# Substitutions in a nanobody against an ApeI dehydratase-like protein

A loop glutamate is the one acidic residue in the site this nanobody covers, among neighbours that include histidines, prolines and phenylalanines. The target is an ApeI dehydratase-like domain-containing protein from Gammaproteobacteria, and the sequence shown may be one domain of it.

Target sequence: MTKRKPTIISTQTQAQDDNQPSVVITMRVDDDILDFTGHFPGHPLLPGVTQVDWAIYYGQIYLQANSVFQGMEVLKFQEPILPNAEVELELRWVKDKEKLYFSFSSKQGESMSKHSSGRILLGQ

Starting nanobody: QLQLVESGGGLVQAGGSLRLSCTASGSDYPIGWFRQGPGKEREFVAYITSSTGNAYYADSVKGRFTISRDNAKNTLYLQMNSLKSEDTAVYYCAATDLFRAHVAVWGKGTRVTVSS

Predicted complex (target, then binder):
Amino acid sequence: MTKRKPTIISTQTQAQDDNQPSVVITMRVDDDILDFTGHFPGHPLLPGVTQVDWAIYYGQIYLQANSVFQGMEVLKFQEPILPNAEVELELRWVKDKEKLYFSFSSKQGESMSKHSSGRILLGQ
Amino acid sequence: QLQLVESGGGLVQAGGSLRLSCTASGSDYPIGWFRQGPGKEREFVAYITSSTGNAYYADSVKGRFTISRDNAKNTLYLQMNSLKSEDTAVYYCAATDLFRAHVAVWGKGTRVTVSS
């Protein structure tokens, strides 16, 4: 009934470090995602809270990150993610520190647009 | 404490131009302009990101309005060209919280009246 997740286009996992597994998820941020509602009238953008929720969700699915939210640090929200954007979510789970690193970015021709990044503290 | 002070509003004939100013200090939020016309809800006009300086516009003002920033003066400008009677409104400078997707701080507003 309600849509709160993007369309996943592809995933690319990194197998080089078992202590810090990572994944790059390419997704389309469809314009019918409910989280656009009311943010802002006439200029929809994806809230930062939604970006963090997606990072946690996919971090648990692809990296078996811990599930108990304990905080966030070094959060940056630089460029808005707009409806129908194609973005990459890069996740890295640092097991020893119990931190999920996330970064949203997109390609604009030959350049990269950095949307957001941060660290999410997740306990058991 | 973040404070936003607008200036530059006034009476202008249709087809004319006006430049609004907003003095803002110490903000990591994107700063922009909203407006409220007679009997209408407050609506988005333009904003500019604090880190990259990219500008975003409402469809109704694209090509006519230009937002810019002077970091040395901590001042945001809205250049309004080819003004129409529909642009009549109180214009507000605003600091936007992209994390929570709301306006964190509003200015007091400056009135723009476009006469035909």

Numbering runs sequentially along each chain, without an antibody scheme. Every statement about binding is a prediction from a modelled interface, so structures and outcomes alike are computed, not measured.

At the start, binder T52, N54 and Y56, in and beside the CDR2 loop, hydrogen bond to that glutamate, target E79. In CDR3, binder L98, F99 and A101 make backbone hydrogen bonds around target G48, V49 and H39. Binder F34 and T96 rest against target F40. Each variant is built from and compared with the incumbent, the best design so far.

1. R100F, in CDR3, is predicted to be damaging. The arginine only grazes target H39, and the phenylalanine variant cannot be placed reliably on the target. An aromatic ring may be a poor replacement for a polar side chain at the rim, but so light a contact does not explain the result.

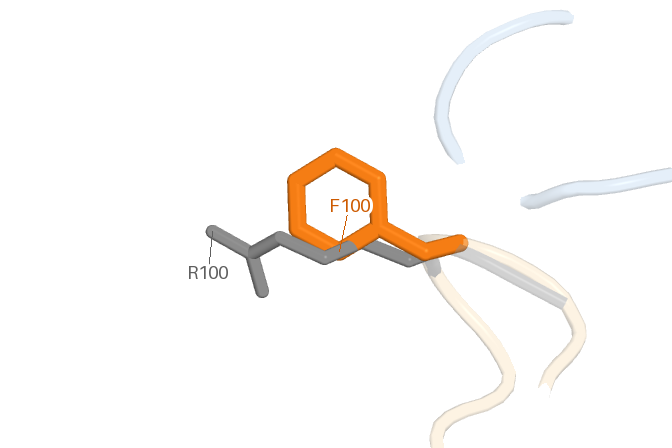
R100F, with no target residue near enough to draw; close-ups show the old side chain in gray, the new one in orange and any target residues in blue. Here and below, any dashes link polar atoms that lie close in one sampled model; a bond that most other predictions lack is treated as absent in the text.

2. With S51G/Y56T, predicted binding is reduced. Binder S51 merely brushes target Q78, whereas Y56 lies against target H43, P80 and L82 and hydrogen bonds to E79. The variant has no dependable modelled position. Threonine probably cannot span the surface that tyrosine covers, though glycine may also loosen CDR2.

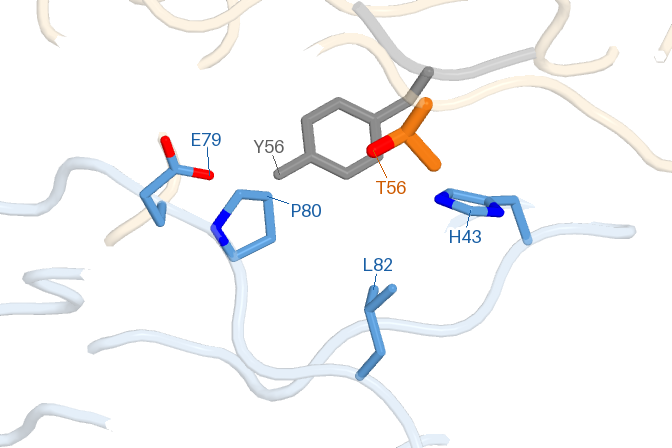
Y56T beside target H43, E79, P80 and L82.

3. P30I, in CDR1, is predicted to be advantageous. Neither proline nor isoleucine keeps a steady contact with the target, so the contacts do not explain the gain. Removing proline's backbone constraint might help the neighbouring loops settle. This variant becomes the incumbent.

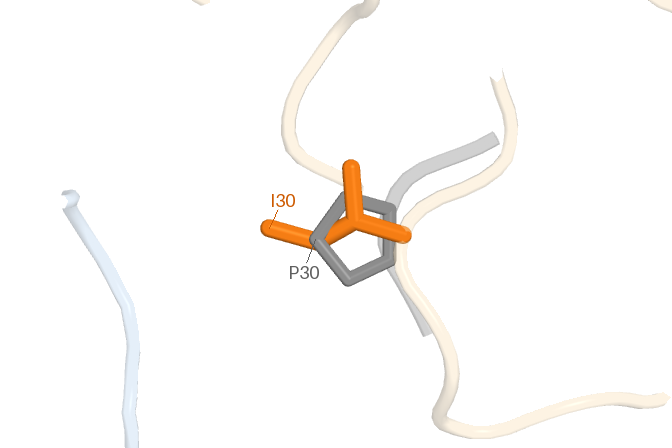
P30I, with no target residue close enough to show.

4. Y47L, just before CDR2, greatly reduces predicted binding. The tyrosine hydrogen bonds to target H43 and lies against H43, L45 and P80; with leucine, no convincing complex emerges. Leucine offers hydrophobic surface but no polar group, suggesting that the target histidine favors a hydrogen-bonding partner here.

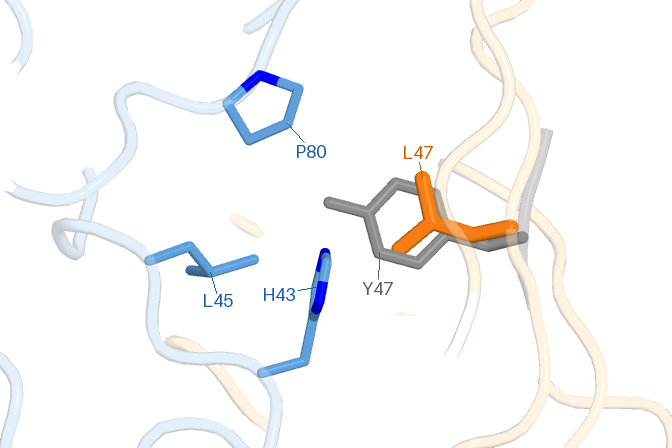
Y47L with target H43, L45 and P80.

5. R100T is predicted to be tolerated, with no clear gain. Threonine skims target H39, as arginine does, and also P47, while binder Y47 picks up a contact with target F40. The positive charge appears dispensable when a small polar residue takes its place. The incumbent keeps R100.

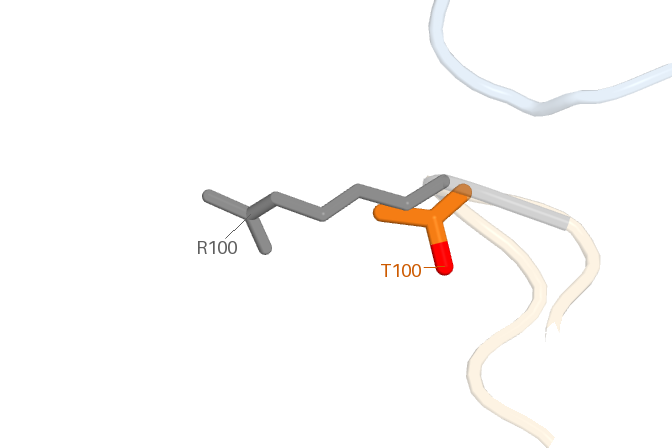
R100T, with no target residue within drawing range.

6. L98S, in CDR3, is predicted to be severely damaging. Leucine nestles against target L45 and F77 while its backbone bonds to that of G48. The serine variant finds no reliable placement. Serine has the same backbone groups, so the likely loss is the hydrophobic side chain that seats the loop.

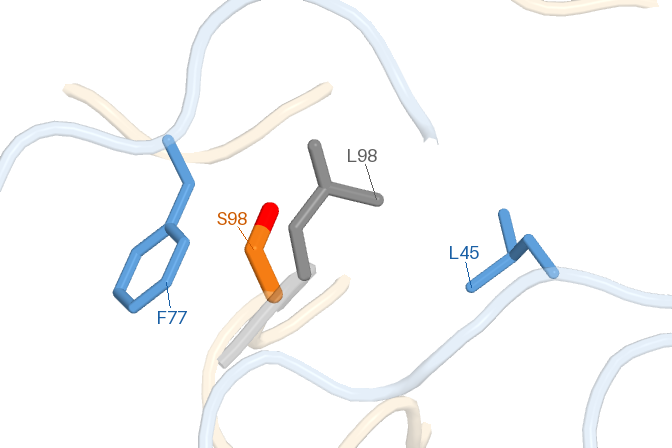
L98S next to target L45 and F77.

7. Predicted binding is sharply reduced by A101F. This CDR3 alanine sits against target H39 and P47 and bonds to H39 through its backbone. Phenylalanine leaves the modelled complex uncertain, plausibly because a large ring is hard to fit where the main chain approaches the target so closely.

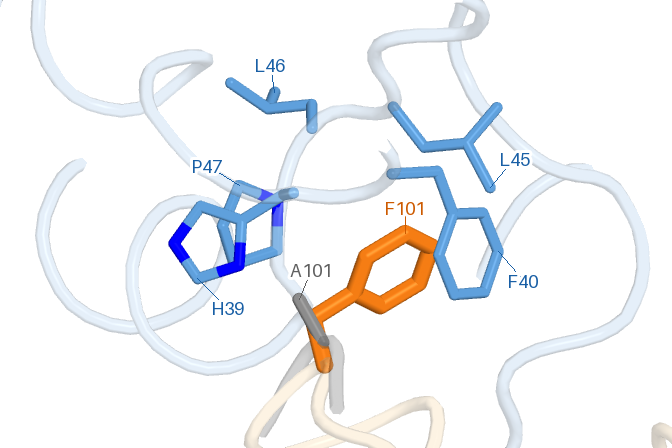
A101F among target H39, F40, L45, L46 and P47.

8. S50V/L98P is predicted to be damaging. Binder position 50, in CDR2, has no lasting target contact with either side chain. Proline at 98 keeps the backbone bond to target G48 and the contact with F77, but loses L45. Its shorter reach or rigid ring may be responsible, although the two substitutions are not tested apart.

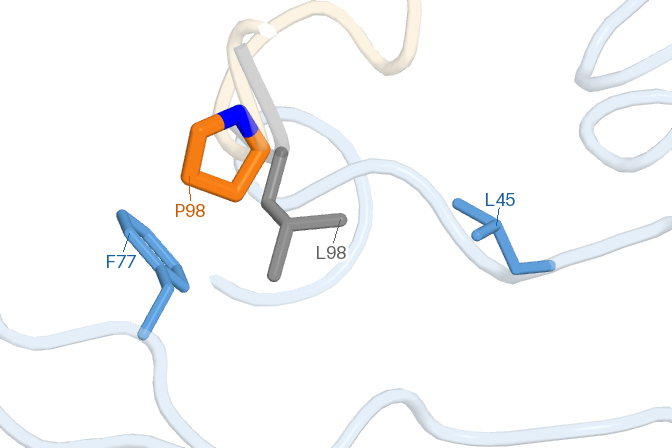
L98P with target L45 and F77.

9. T52H/H102E improves predicted binding. In CDR2, histidine lies against target E79 where threonine makes a hydrogen bond, and binder S51 gains a bond to that glutamate. In CDR3, position 102 only grazes target F40 before and after. A better arrangement around E79 is plausible, but the added negative charge at 102 could also matter. Both substitutions join P30I in the incumbent.

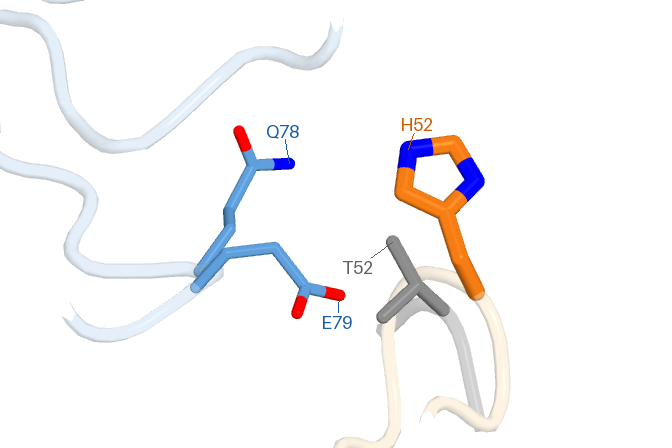
T52H beside target Q78 and E79.

10. Y56S is predicted to be strongly damaging. Tyrosine bonds to target E79 and covers P80 and L82, and serine gives up all of this. It bonds to target H43 instead, while binder Y47 loses its own bond to that histidine. A hydroxyl alone seems insufficient without the ring that extends its reach and covers the nonpolar patch.

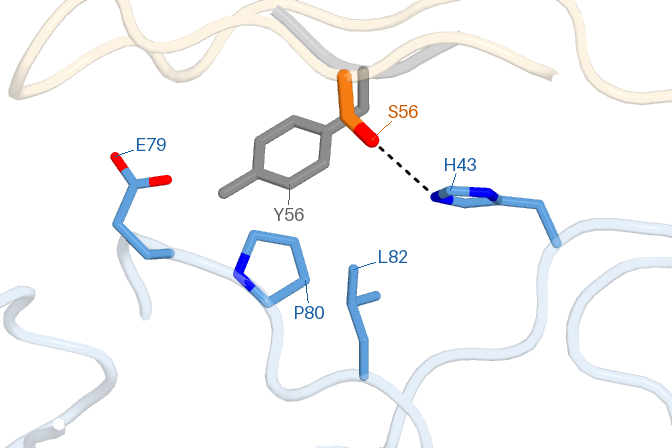
Y56S with target H43, E79, P80 and L82.

11. With N54R/L98Y, predicted binding is greatly reduced. Arginine still touches target E79 but trades asparagine's hydrogen bond to it for bonds to target Q108 and S113. Binder S51 also loses its bond to E79. Tyrosine keeps leucine's contacts, reaches target P80, and bonds to target Q51 and the I81 backbone. These additions may not repay a disturbed glutamate network or crowding at 98; neither substitution can be blamed alone.

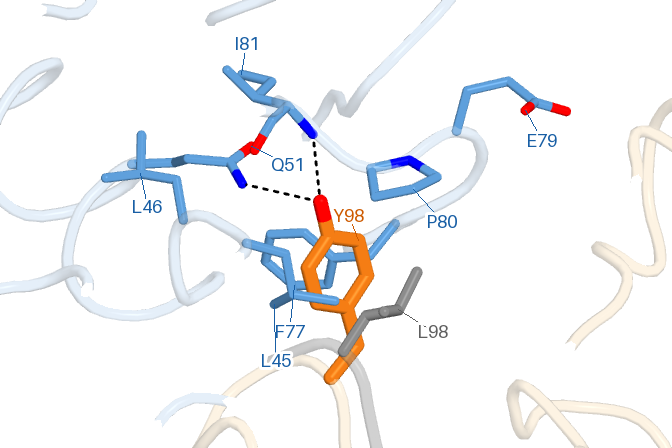
L98Y among target L45, L46, Q51, F77, E79, P80 and I81.

12. L98W/A101F is predicted to be highly damaging. Tryptophan keeps the backbone bond to target G48 and the contact with F77, but leaves L45 for Q78, E79 and P80. Phenylalanine spreads over target H39, L45, L46 and P47, and the backbone bond to H39 disappears. Since A101F fares very poorly by itself, tryptophan's share is unclear.

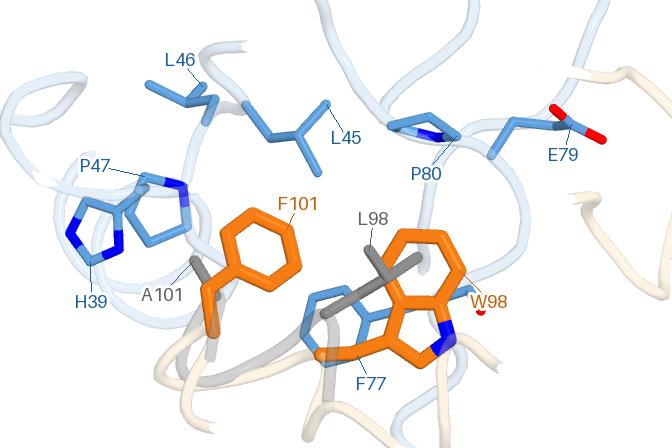
L98W/A101F with target H39, L45, L46, P47, F77, E79 and P80.

13. L98M leaves predicted binding essentially unchanged. Methionine reproduces leucine's contacts with target L45 and F77 and its backbone bond to G48. A flexible hydrophobic side chain of similar size apparently fills the same role. L98 stays in the incumbent.

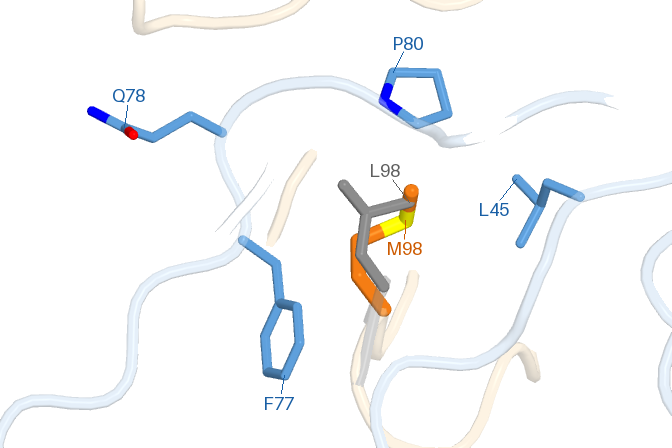
L98M near target L45, F77, Q78 and P80.

14. For A101N, predicted binding is reduced. Asparagine retains alanine's backbone bond to target H39 and its contacts with H39 and P47, and adds a bond to the backbone of target L45. The contacts alone do not account for the decline. Confining a larger, polar group may cost more than the new bond returns.

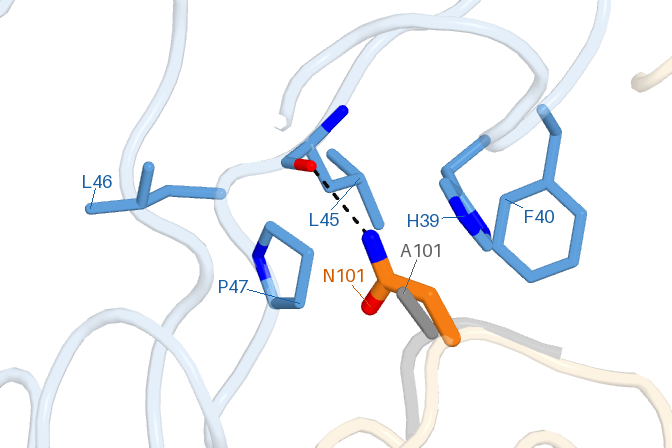
A101N beside target H39, F40, L45, L46 and P47.

15. A101P is predicted to be severely damaging. Alanine's close fit against target H39 and P47 gives way to a complex that cannot be modelled with confidence. Proline lacks an amide hydrogen and restricts the main chain, either of which could disrupt the backbone bond to H39.

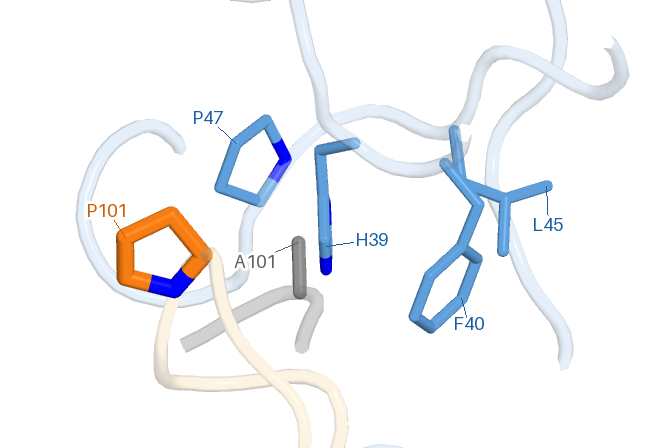
A101P with target H39, F40, L45 and P47.

16. T49R, in CDR2, sharply reduces predicted binding. Threonine both touches and hydrogen bonds to target E79, whereas the arginine variant has no trustworthy placement. Opposite charges might seem a natural match, but arginine is probably too long for a position already so near the glutamate.

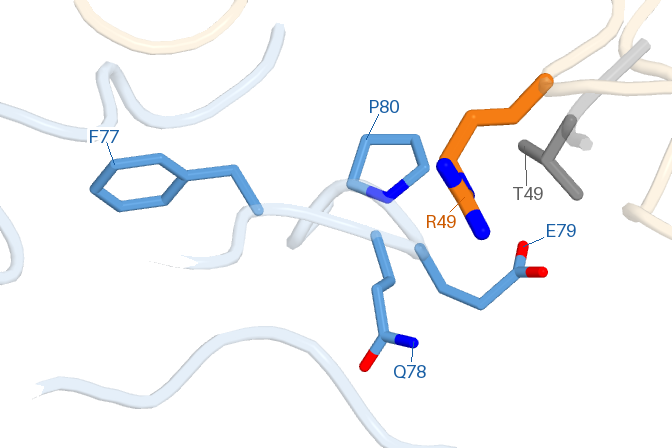
T49R near target F77, Q78, E79 and P80.

17. Y47E is predicted to be tolerated, ranking about level with the incumbent. Glutamate keeps the hydrogen bond and contact with target H43 while giving up L45 and P80. Set beside Y47L, this suggests that the polar link to the histidine matters more than hydrophobic coverage. The incumbent retains Y47.

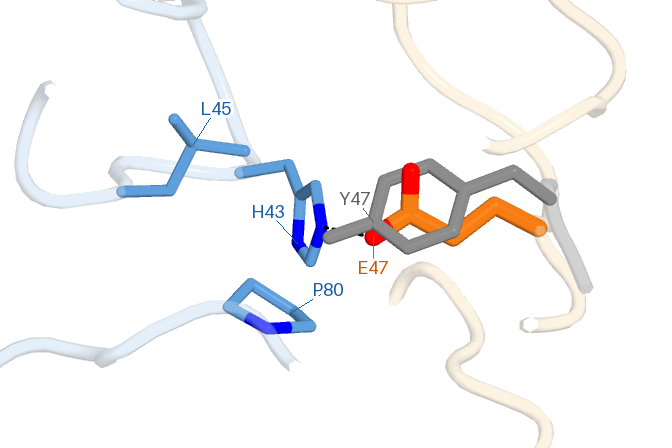
Y47E beside target H43, L45 and P80.

18. T96I, near the base of CDR3, is predicted to be advantageous. Both side chains rest against target F40. Isoleucine keeps threonine's branched shape but replaces its hydroxyl with hydrocarbon, which probably suits the phenyl ring better. The substitution is carried into the incumbent.

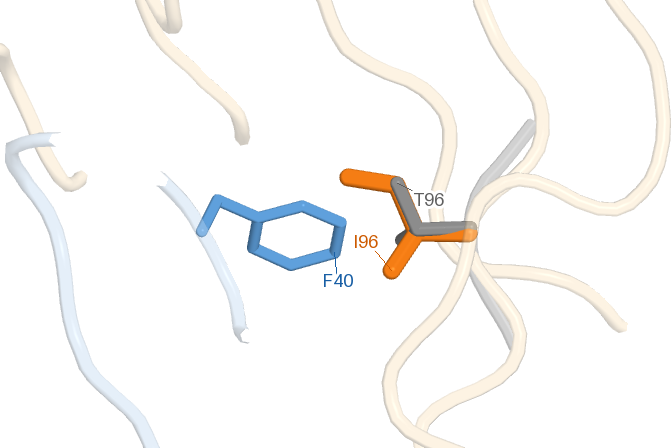
T96I next to target F40.

19. With V103W, in CDR3, predicted binding is greatly reduced. Tryptophan touches target F40, as valine does, but the binder's framework residue F34 loses its contact with that ring. The bulky indole seems to displace a neighbour from a surface that several side chains share.

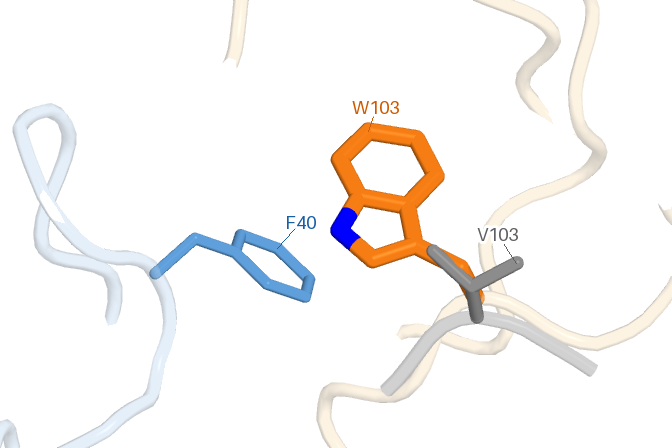
V103W beside target F40.

The best design overall carries P30I/T52H/T96I/H102E. Its predicted binding is much improved over the start, and its interface is modelled with confidence.

Final nanobody: QLQLVESGGGLVQAGGSLRLSCTASGSDYIIGWFRQGPGKEREFVAYITSSHGNAYYADSVKGRFTISRDNAKNTLYLQMNSLKSEDTAVYYCAAIDLFRAEVAVWGKGTRVTVSS

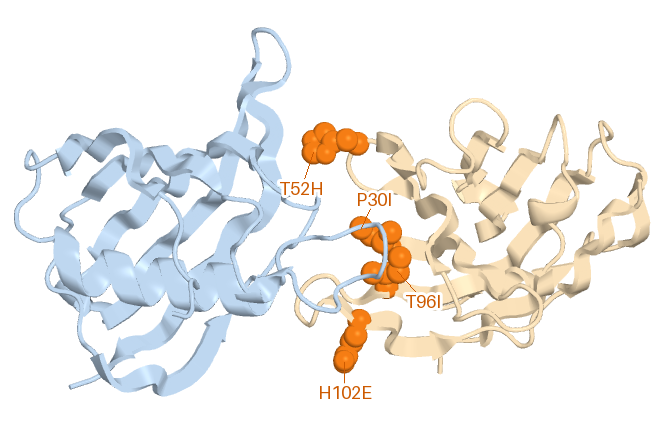
The whole final complex, with the target in pale blue, the binder in pale orange and side chains that differ from the start as orange spheres.

Around target E79, the predictions favor a cluster of hydrogen-bonding side chains. Binder T49, S51, H52, N54 and Y56 all bond to it in the final model, whereas variants with arginine at 49 or 54 fare badly, the latter tested only in a pair. Tyrosine suits position 56, where it also covers target H43, P80 and L82. Binder position 47 appears to need a hydrogen bond to target H43, which tyrosine or glutamate can supply, and binder F44 rests against the same histidine.

In CDR3, the predictions favor close backbone contact with well-fitted nonpolar side chains. Leucine or methionine at 98 spans target L45 and F77, and alanine at 101 outranks every replacement tried beside target H39 and P47. Binder F99, never varied, bonds to the backbone of target G48 and V49 and reaches M72 and F77. Target F40 is best served by binder F34, I96 and V103 together. Away from direct contact, isoleucine is favored over proline at binder position 30.

The changes to avoid, on these predictions, are shrinking binder Y56 or L98, removing the polar group at 47, adding bulk at 49, 101 or 103, and placing phenylalanine at 100 or proline at 101. Extra contacts alone do not mean better predicted binding: this site appears to favor side chains that fit while leaving their neighbours' interactions intact.